Improving a minibinder against transaldolase, one round at a time

The target is transaldolase from Pristionchus, in a sequence that may be one domain of the protein.
Target sequence: MALSSTKVTPDIIEKFNAGKILLKANPTLLDETIGKLSPAAQEPAKKYRDMILKDDVDLEKFMSGGNAIKAGCSSAVQKELEGFKFDFGDILSLW
Starting binder, a minibinder of 64 residues: SPKKEIKKYAKKVKNPEKVEKILSAIEEEVEKNGKNGKKAEKILDLALELLIKILKKEVKKESS

This is the structural model for those sequences.
């Protein structure tokens, strides 16, 4: 899985932090993209968003928590989340 | 400059006032999270580049 194999570098950490700032500045950024997901995939996607918004969740905690959320999903939802590209996640290349 | 580019694209989207509010909020969040000049400036630049990318997509969507 791409998320669990991502190498943490200073560049990726900085992109993640910039993405947190953008999402905090524009809290509805992901609403439309999440809304296009099936109902079963919307809840995991919201959990991803909520983790990013937390001040105490850095990139490493986000990756660990994100893998745990994904592991709890059905194969169909996991596949949907892998194809899920929202401006924030796609920009960070975490998926 | 990234701010000038943001304002340029903001004129082309449905809600330019929202873009100005987002820009101000980005600057506020950077100030709140970082007082180290080089790191804060780099994070600000990245956040503004992300905003520019989003605005470019918004303009393209409205023109199609």
């Amino acid at each position: 899985m791409a998320l669990s194999s991502t190498k943490v570098t200073p560049d990726i950490i900085e992109k993640f932090n910039a993405g947190k700032i953008l999402l905090k500045a524009n809290p509805t950024l992901l609403d439309e993209t999440i809304g296009k997901l099936s109902p079963a995939a919307q809840e995991p996607a919201k959990k991803y968003r909520d983790m990013i918004l937390k001040d105490d969740v850095d990139l490493e905690k986000f990756m660990s928590g994100g893998n745990a959320i994904k592991a709890g999903c059905s194969s169909a939802v996991q596949k949907e989340l892998e194809g899920f590209k929202f401006d924030f996640g796609d920009i960070l290349s975490l998926w | 400059s990234p701010k000038k580019e943001i304002k340029k694209y903001a004129k082309k989207v449905k809600n330019p006032e929202k873009v100005e509010k987002i820009l101000s909020a980005i600057e506020e969040e950077v100030e709140k999270n970082g007082k180290n000049g080089k790191k804060a400036e780099k994070i600000l630049d990245l956040a503004l580049e992300l905003l520019i990318k989003i605005l470019k997509k918004e303009v393209k969507k409205e023109s199609s």
All structures and binding outcomes described here are computed estimates, not measurements, and only experiments could confirm them.

1. Round 1 starts from the original binder, which is the best design so far, and makes one substitution, L46Y. Leu46 sits in the binder's helix 3, where it rests against Glu14 and Lys15 of the target. Think of L46Y as a neutral edit for predicted binding: it ranks about the same, and the best design so far keeps Leu46. Tyr46 meets the same two target residues, Glu14 and Lys15. The likely reason is that a tyrosine ring offers enough nonpolar surface to stand in for leucine here, while its hydroxyl is tolerated beside two charged neighbors.

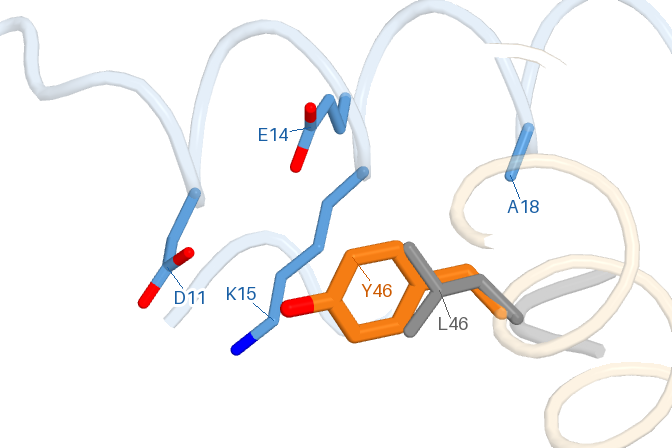
L46Y in close-up, with the old side chain gray, the new one orange and target residues Asp11, Glu14, Lys15 and Ala18 blue. Dashes in these pictures mark polar contacts in a single prediction; the text counts only contacts that most of the models share.

2. Round 2 makes three substitutions together in the starting binder: I26F, E29D and K42E. In helix 2, Ile26 lies against the target's Ile21, and Glu29 touches Ile21 and Lys24. In helix 3, Lys42 contacts the target's Glu14 and forms a salt bridge with it. Engineered into the best design so far, this trio is predicted to loosen binding to the target by a large margin, so none of it is kept. The model no longer places any of the three new side chains reliably against the target. One plausible contributor is K42E, which sets a negative charge where a positive one had faced Glu14, but the three changes were never separated, so the blame cannot be assigned.

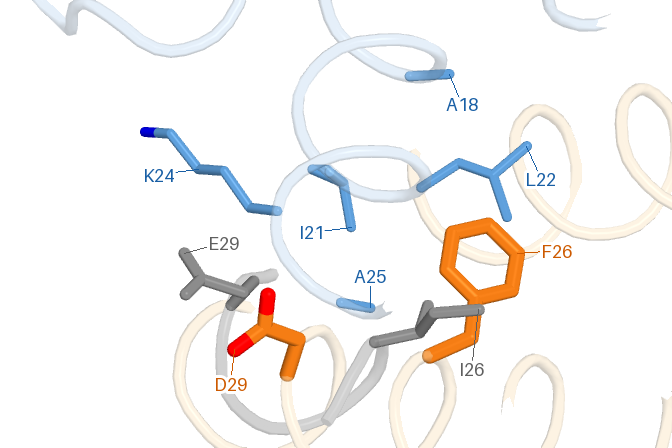
I26F and E29D in close-up, with target residues Ala18, Ile21, Leu22, Lys24 and Ala25.

3. Round 3 also combines three substitutions in the starting binder: K18M, E29N and I43V. Lys18, in helix 2, makes only slight contact with the target's Asn26 and Thr28. Glu29 touches Ile21 and Lys24, and Ile43, in helix 3, sits against Asn17 and Ala18. The triple variant is predicted to be a weaker binder than the best design so far, which stays unchanged. Met18 keeps a slight contact with Asn26 alone, Asn29 still reaches Ile21 but not Lys24, and Val43 holds both of its old neighbors. Removing the negative charge of Glu29 near the target's Lys24 may be part of the cost, though the grouping leaves this unproven.

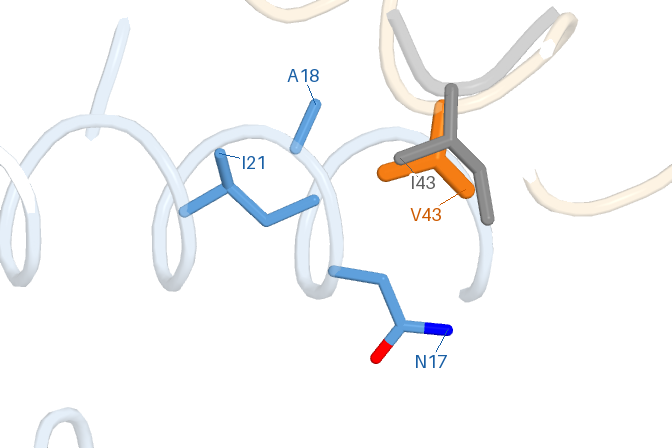
I43V in close-up, with target residues Asn17, Ala18 and Ile21.

4. Round 4 returns to a single substitution in the starting binder, L51Y. Leu51 is in helix 3 and rests against the target's Leu22. For L51Y, predicted binding to the target is higher, and Tyr51 is carried forward in the new best design. The tyrosine still meets Leu22, while nearby contacts shift: Ile26 now touches Leu22 and Ala25 instead of Ile21, Glu29 gains Ala25, and two helix 3 contacts, Ile43 with Asn17 and Ala47 with Ala18, drop out. The contacts alone do not settle why this helps. A larger aromatic side chain, able to cover more of Leu22, is a reasonable guess.

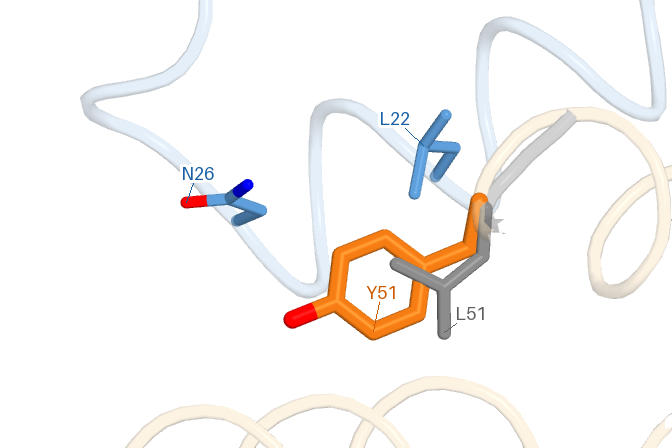
L51Y in close-up, with target residues Leu22 and Asn26.

5. Round 5 builds on the design carrying Tyr51 and tries A47I. Ala47, in helix 3, is a small residue lying against the target's Ile21. Think of A47I as a predicted downgrade to binding; Ala47 stays in the best design so far. Ile47 actually touches more of the target, reaching Ala18, Ile21 and Leu22. Meanwhile Lys42 loses its packing against Glu14, and Leu50 loses Leu22 and Leu92. The added bulk probably crowds a place that suits a small side chain, so its own new contacts come at its neighbors' expense.

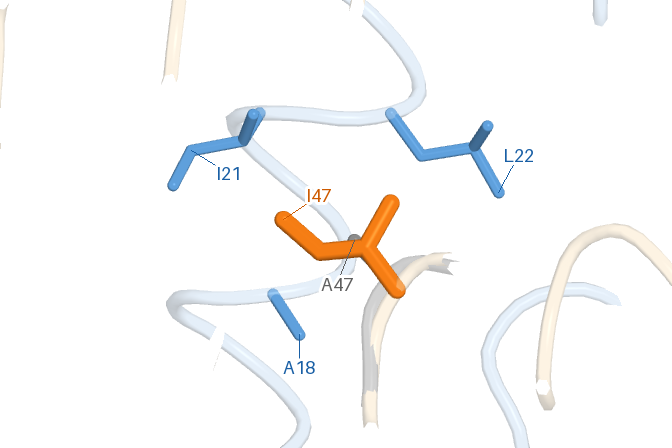
A47I in close-up, with target residues Ala18, Ile21 and Leu22.

6. Round 6 takes the same best design, with Tyr51, and makes the substitution L50A. Leu50, in helix 3, reaches four target residues: Ala18, Leu22, Leu92 and Ser93. Engineered into the best design so far, L50A is predicted to tighten binding to the target, so Ala50 joins Tyr51 in the new best design. The alanine keeps only light contact with Leu22, Leu92 and Ser93. Around it, Ile43 regains Asn17, Leu46 regains Lys15 and Ala47 regains Ala18, while Ile26 loses Leu22, Glu29 loses Ala25 and Lys53 loses a hydrogen bond to Ser93. A likely reading is that the smaller side chain relieves crowding and lets its neighbors settle better.

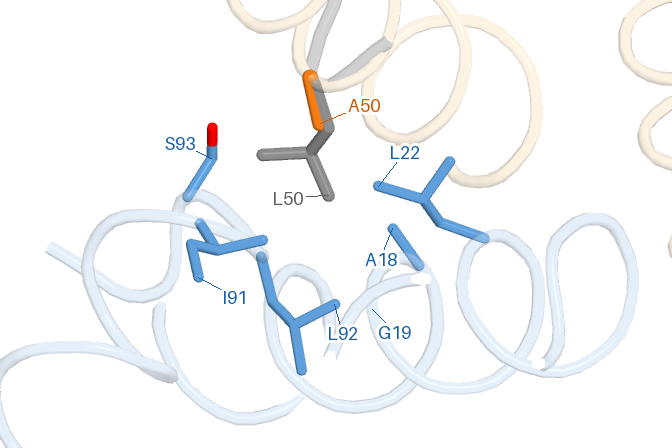
L50A in close-up, with target residues Ala18, Gly19, Leu22, Ile91, Leu92 and Ser93.

7. Round 7 starts from the design with Ala50 and Tyr51 and tests I54V. Ile54, farther along helix 3, sits against the target's Leu29. The I54V variant is predicted to be no different from the best design so far in binding, and Ile54 is retained. Val54 still meets Leu29. Elsewhere, Ile26 gains Ile21 and Ile43 loses Asn17. Valine is slightly smaller but equally nonpolar, which probably is enough for this greasy contact.

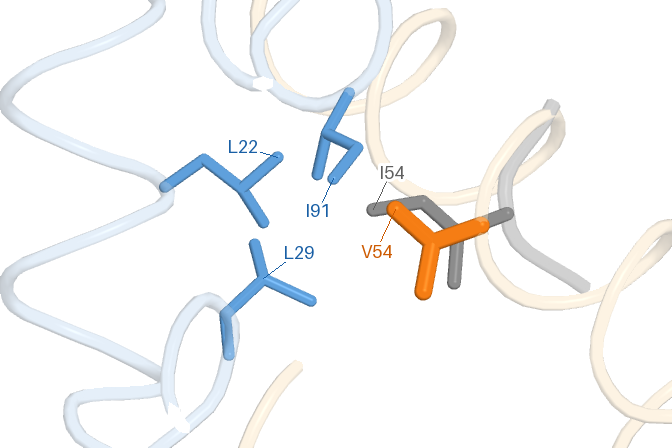
I54V in close-up, with target residues Leu22, Leu29 and Ile91.

8. Round 8 goes back to position 42, this time with K42R alone. In the best design so far, Lys42 packs against the target's Glu14 and pairs with it in a salt bridge. For K42R, predicted binding to the target holds steady, and the lysine stays. Arg42 keeps both interactions with Glu14 and adds a salt bridge with Asp11. Both residues carry a positive charge, which likely explains why they are interchangeable beside this acidic pair; the extra salt bridge brings no predicted gain by itself.

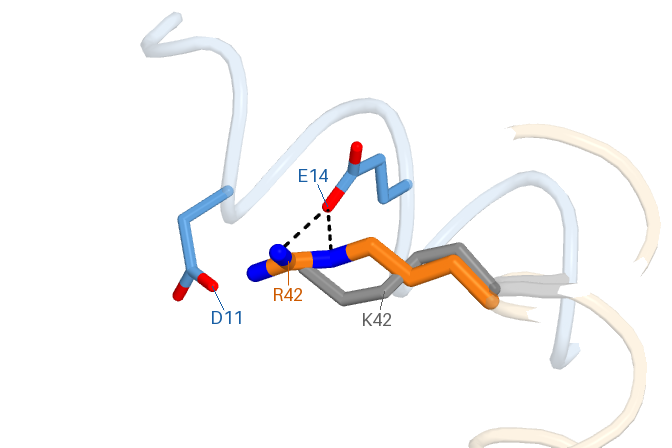
K42R in close-up, with target residues Asp11 and Glu14.

9. Round 9 revisits position 50 with A50F. Ala50 has only light contact with the target's Leu22, Leu92 and Ser93. Think of A50F as a severe downgrade to predicted binding; Ala50 remains. Phe50 lies against Lys15, Ala18, Gly19, Leu92 and Ser93, so it touches far more of the target than alanine does. Ile26 also gains Leu22, while Leu46 loses Lys15. Together with L50A, this suggests that the site has little room for bulk, and that a longer list of contacts need not mean a better fit.

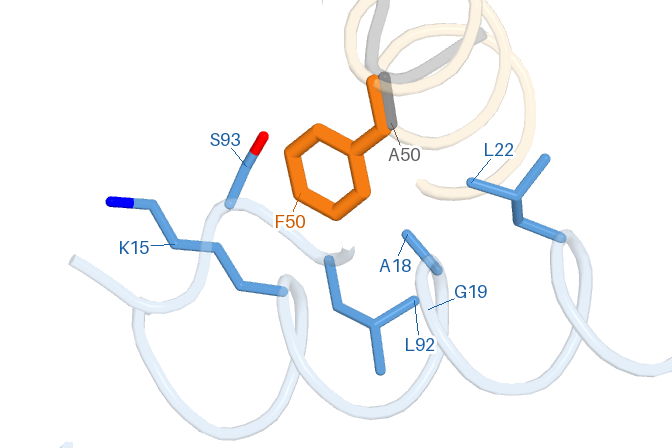
A50F in close-up, with target residues Lys15, Ala18, Gly19, Leu22, Leu92 and Ser93.

10. Round 10 tries K61R near the end of helix 3. Lys61 only grazes the target's Glu32 in the best design so far. Engineered into that design, K61R is predicted to preserve binding to the target, and the lysine is kept. Arg61 shows no lasting contact with the target at all. The positive charge is unchanged, and so slight a contact probably contributed little to begin with.

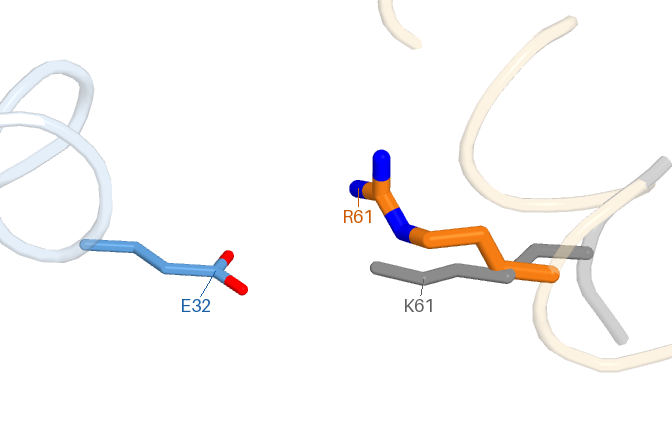
K61R in close-up, with target residue Glu32.

11. Round 11 changes position 51 back with Y51L, now in the presence of Ala50. Tyr51 rests against the target's Leu22. The Y51L variant is predicted to be a weaker binder than the best design so far, so Tyr51 stays. Leu51 also meets Leu22, but Ile26 trades Ala25 for Ile21, Leu46 loses Ala18 and Ala47 loses Ile21. The preference for tyrosine thus holds with either residue at position 50, which fits the idea that the broader aromatic side chain serves better against Leu22.

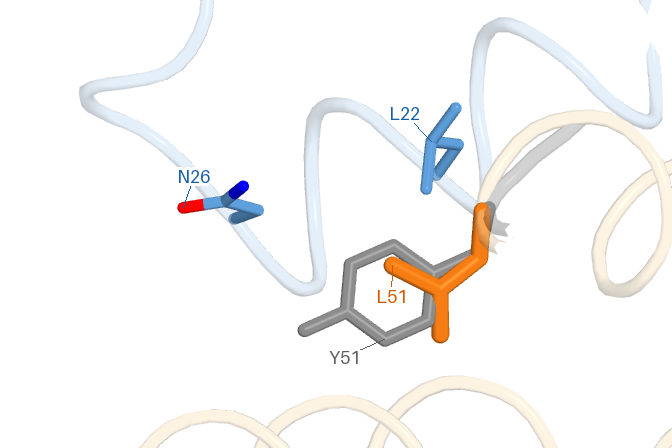
Y51L in close-up, with target residues Leu22 and Asn26.

12. Round 12 moves to the loop between helices 2 and 3 with N36G. Asn36 has no steady contact with the target. For N36G, predicted binding to the target is unchanged, and the asparagine is retained. Gly36 makes no steady contact either. Lys53, well away in sequence, loses its salt bridge with Asp90 and its side chain's hydrogen bond to that residue's backbone, yet the ranking hardly moves. Position 36 most likely matters little because it does not take part in the interface.

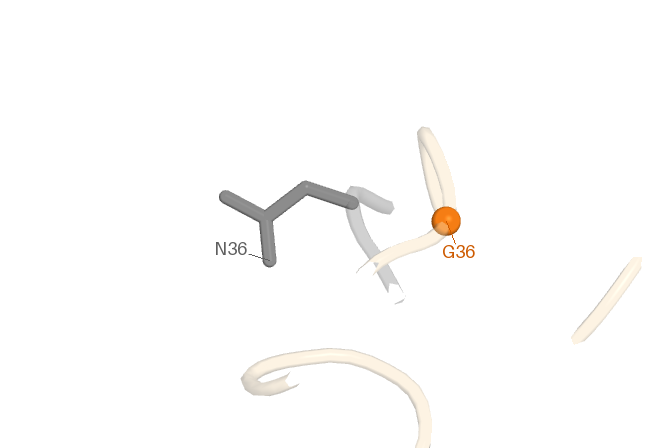
N36G in close-up, where no target residue is close enough to be drawn.

13. Round 13 returns to position 54 with I54L. Ile54 sits against the target's Leu29. Think of I54L as a neutral edit for predicted binding; the isoleucine stays. Leu54 keeps Leu29 and adds Ile91, while Leu46 loses Lys15. Like valine before it, leucine is nonpolar and of similar size, which is probably all this spot requires.

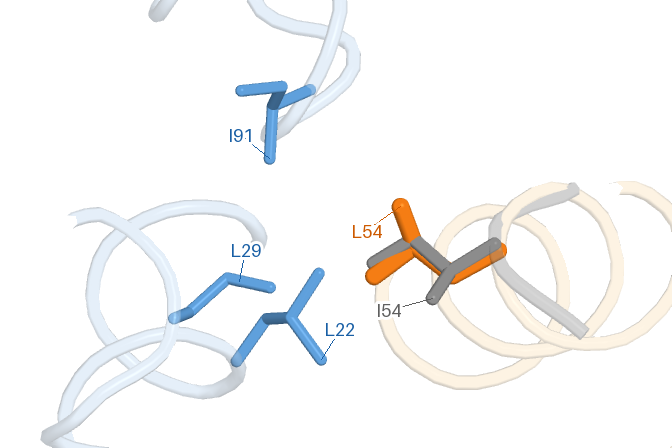
I54L in close-up, with target residues Leu22, Leu29 and Ile91.

14. Round 14 tests K53R in helix 3. Lys53 forms a salt bridge with the target's Asp90, and its side chain also hydrogen-bonds to the backbone there. Engineered into the best design so far, K53R is predicted to leave binding to the target intact, and Lys53 is kept. Arg53 gives up both interactions with Asp90 and hydrogen-bonds to Ser93 instead. One polar interaction seems to replace the others without a clear net effect.

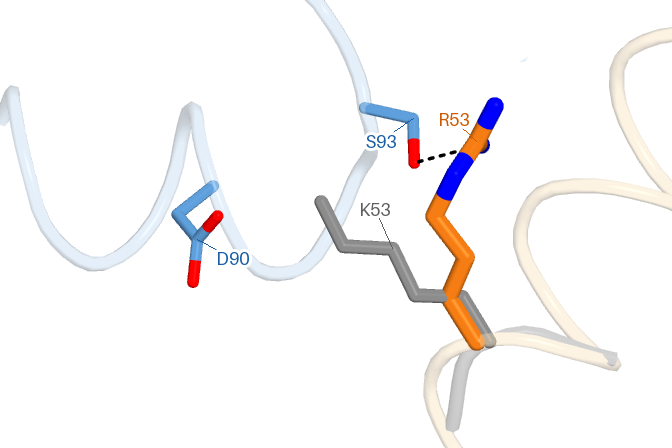
K53R in close-up, with target residues Asp90 and Ser93.

15. Round 15 places a proline in helix 3 with L46P. Leu46 lies against the target's Glu14, Lys15 and Ala18. The L46P variant is predicted to be a far weaker binder than the best design so far, which keeps its leucine. Pro46 touches only Glu14. Lys42 loses its salt bridge with Glu14, and Ile43 loses Asn17 and Ala18, although Ile26 gains Leu22, Ala50 gains Ile91 and Lys53 gains Gly89. Proline fits poorly inside a helix, so the likely harm is to the helix that presents all these side chains.

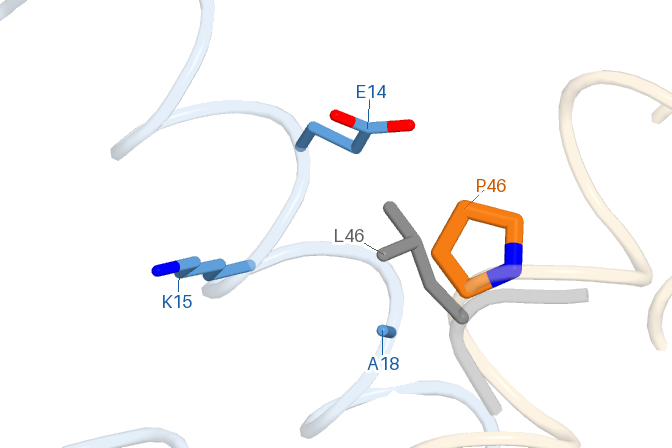
L46P in close-up, with target residues Glu14, Lys15 and Ala18.

16. Round 16 combines three substitutions in the design with Ala50 and Tyr51: K32R, G34Y and K42R. Lys32, in helix 2, and Gly34, in the loop after it, have no steady contact with the target, whereas Lys42 packs against Glu14 and forms a salt bridge with it. For this trio, predicted binding to the target is higher, and all three are carried into the new best design. Arg32 still has no steady contact, Tyr34 lightly meets Asn17 and Ile21, and Arg42 forms salt bridges with Asp11 and Glu14. Ile43 loses Asn17, and Lys53 loses its interactions with Asp90. Since K42R alone was neutral, the gain probably depends on K32R, G34Y or the combination; the contacts do not show which.

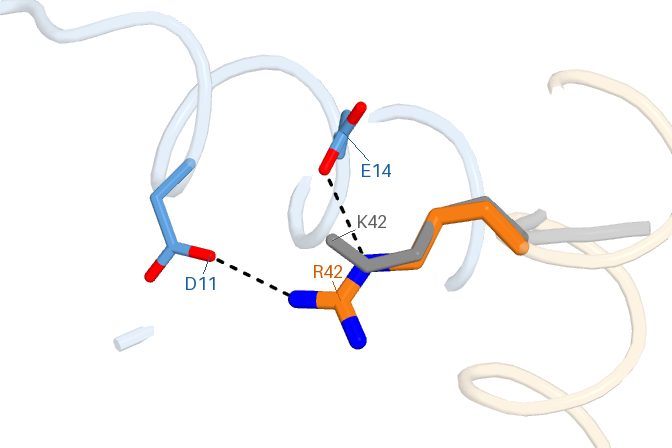
K42R in close-up, with target residues Asp11 and Glu14.

The overall best is the design from round 16, which carries K32R, G34Y, K42R, L50A and L51Y and is predicted to bind far better than the starting binder.
Final binder: SPKKEIKKYAKKVKNPEKVEKILSAIEEEVERNYKNGKKAERILDLALEAYIKILKKEVKKESS

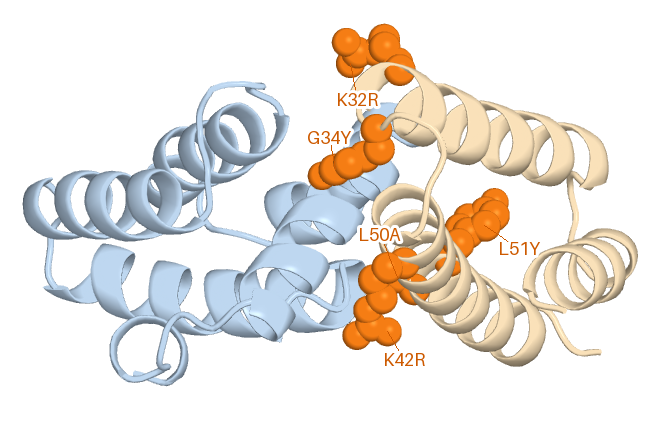
The whole final complex, with the target pale blue, the binder pale orange and the side chains that differ from the start shown as orange spheres.

What does this target want from a binder? The predictions favor a helix 3 that carries most of the interface, with small residues where it runs close to the target. Position 50 favors alanine over leucine and, above all, over phenylalanine, and position 47 favors alanine over isoleucine. Position 51 favors tyrosine over leucine against the target's Leu22. Position 54 needs a nonpolar side chain near Leu29, and isoleucine, valine and leucine serve about equally. Position 46 accepts leucine or tyrosine, but proline there is best avoided.

Charge matters at the edges. Position 42 suits a positive side chain, lysine or arginine, facing the target's Asp11 and Glu14; a negative one appeared only in a group that fared far worse, so avoiding it is sensible but not proven. Lysine and arginine are also interchangeable at positions 53 and 61. In helix 2, keeping Glu29 near Lys24 and Ile26 near Ile21 and Ala25 is the cautious choice, since changes there were tried only in groups that lost ground. Tyr34 and Arg32 belong to a favorable combination, but their separate value remains open. The broadest lesson is that the predictions reward fit over the sheer number of contacts.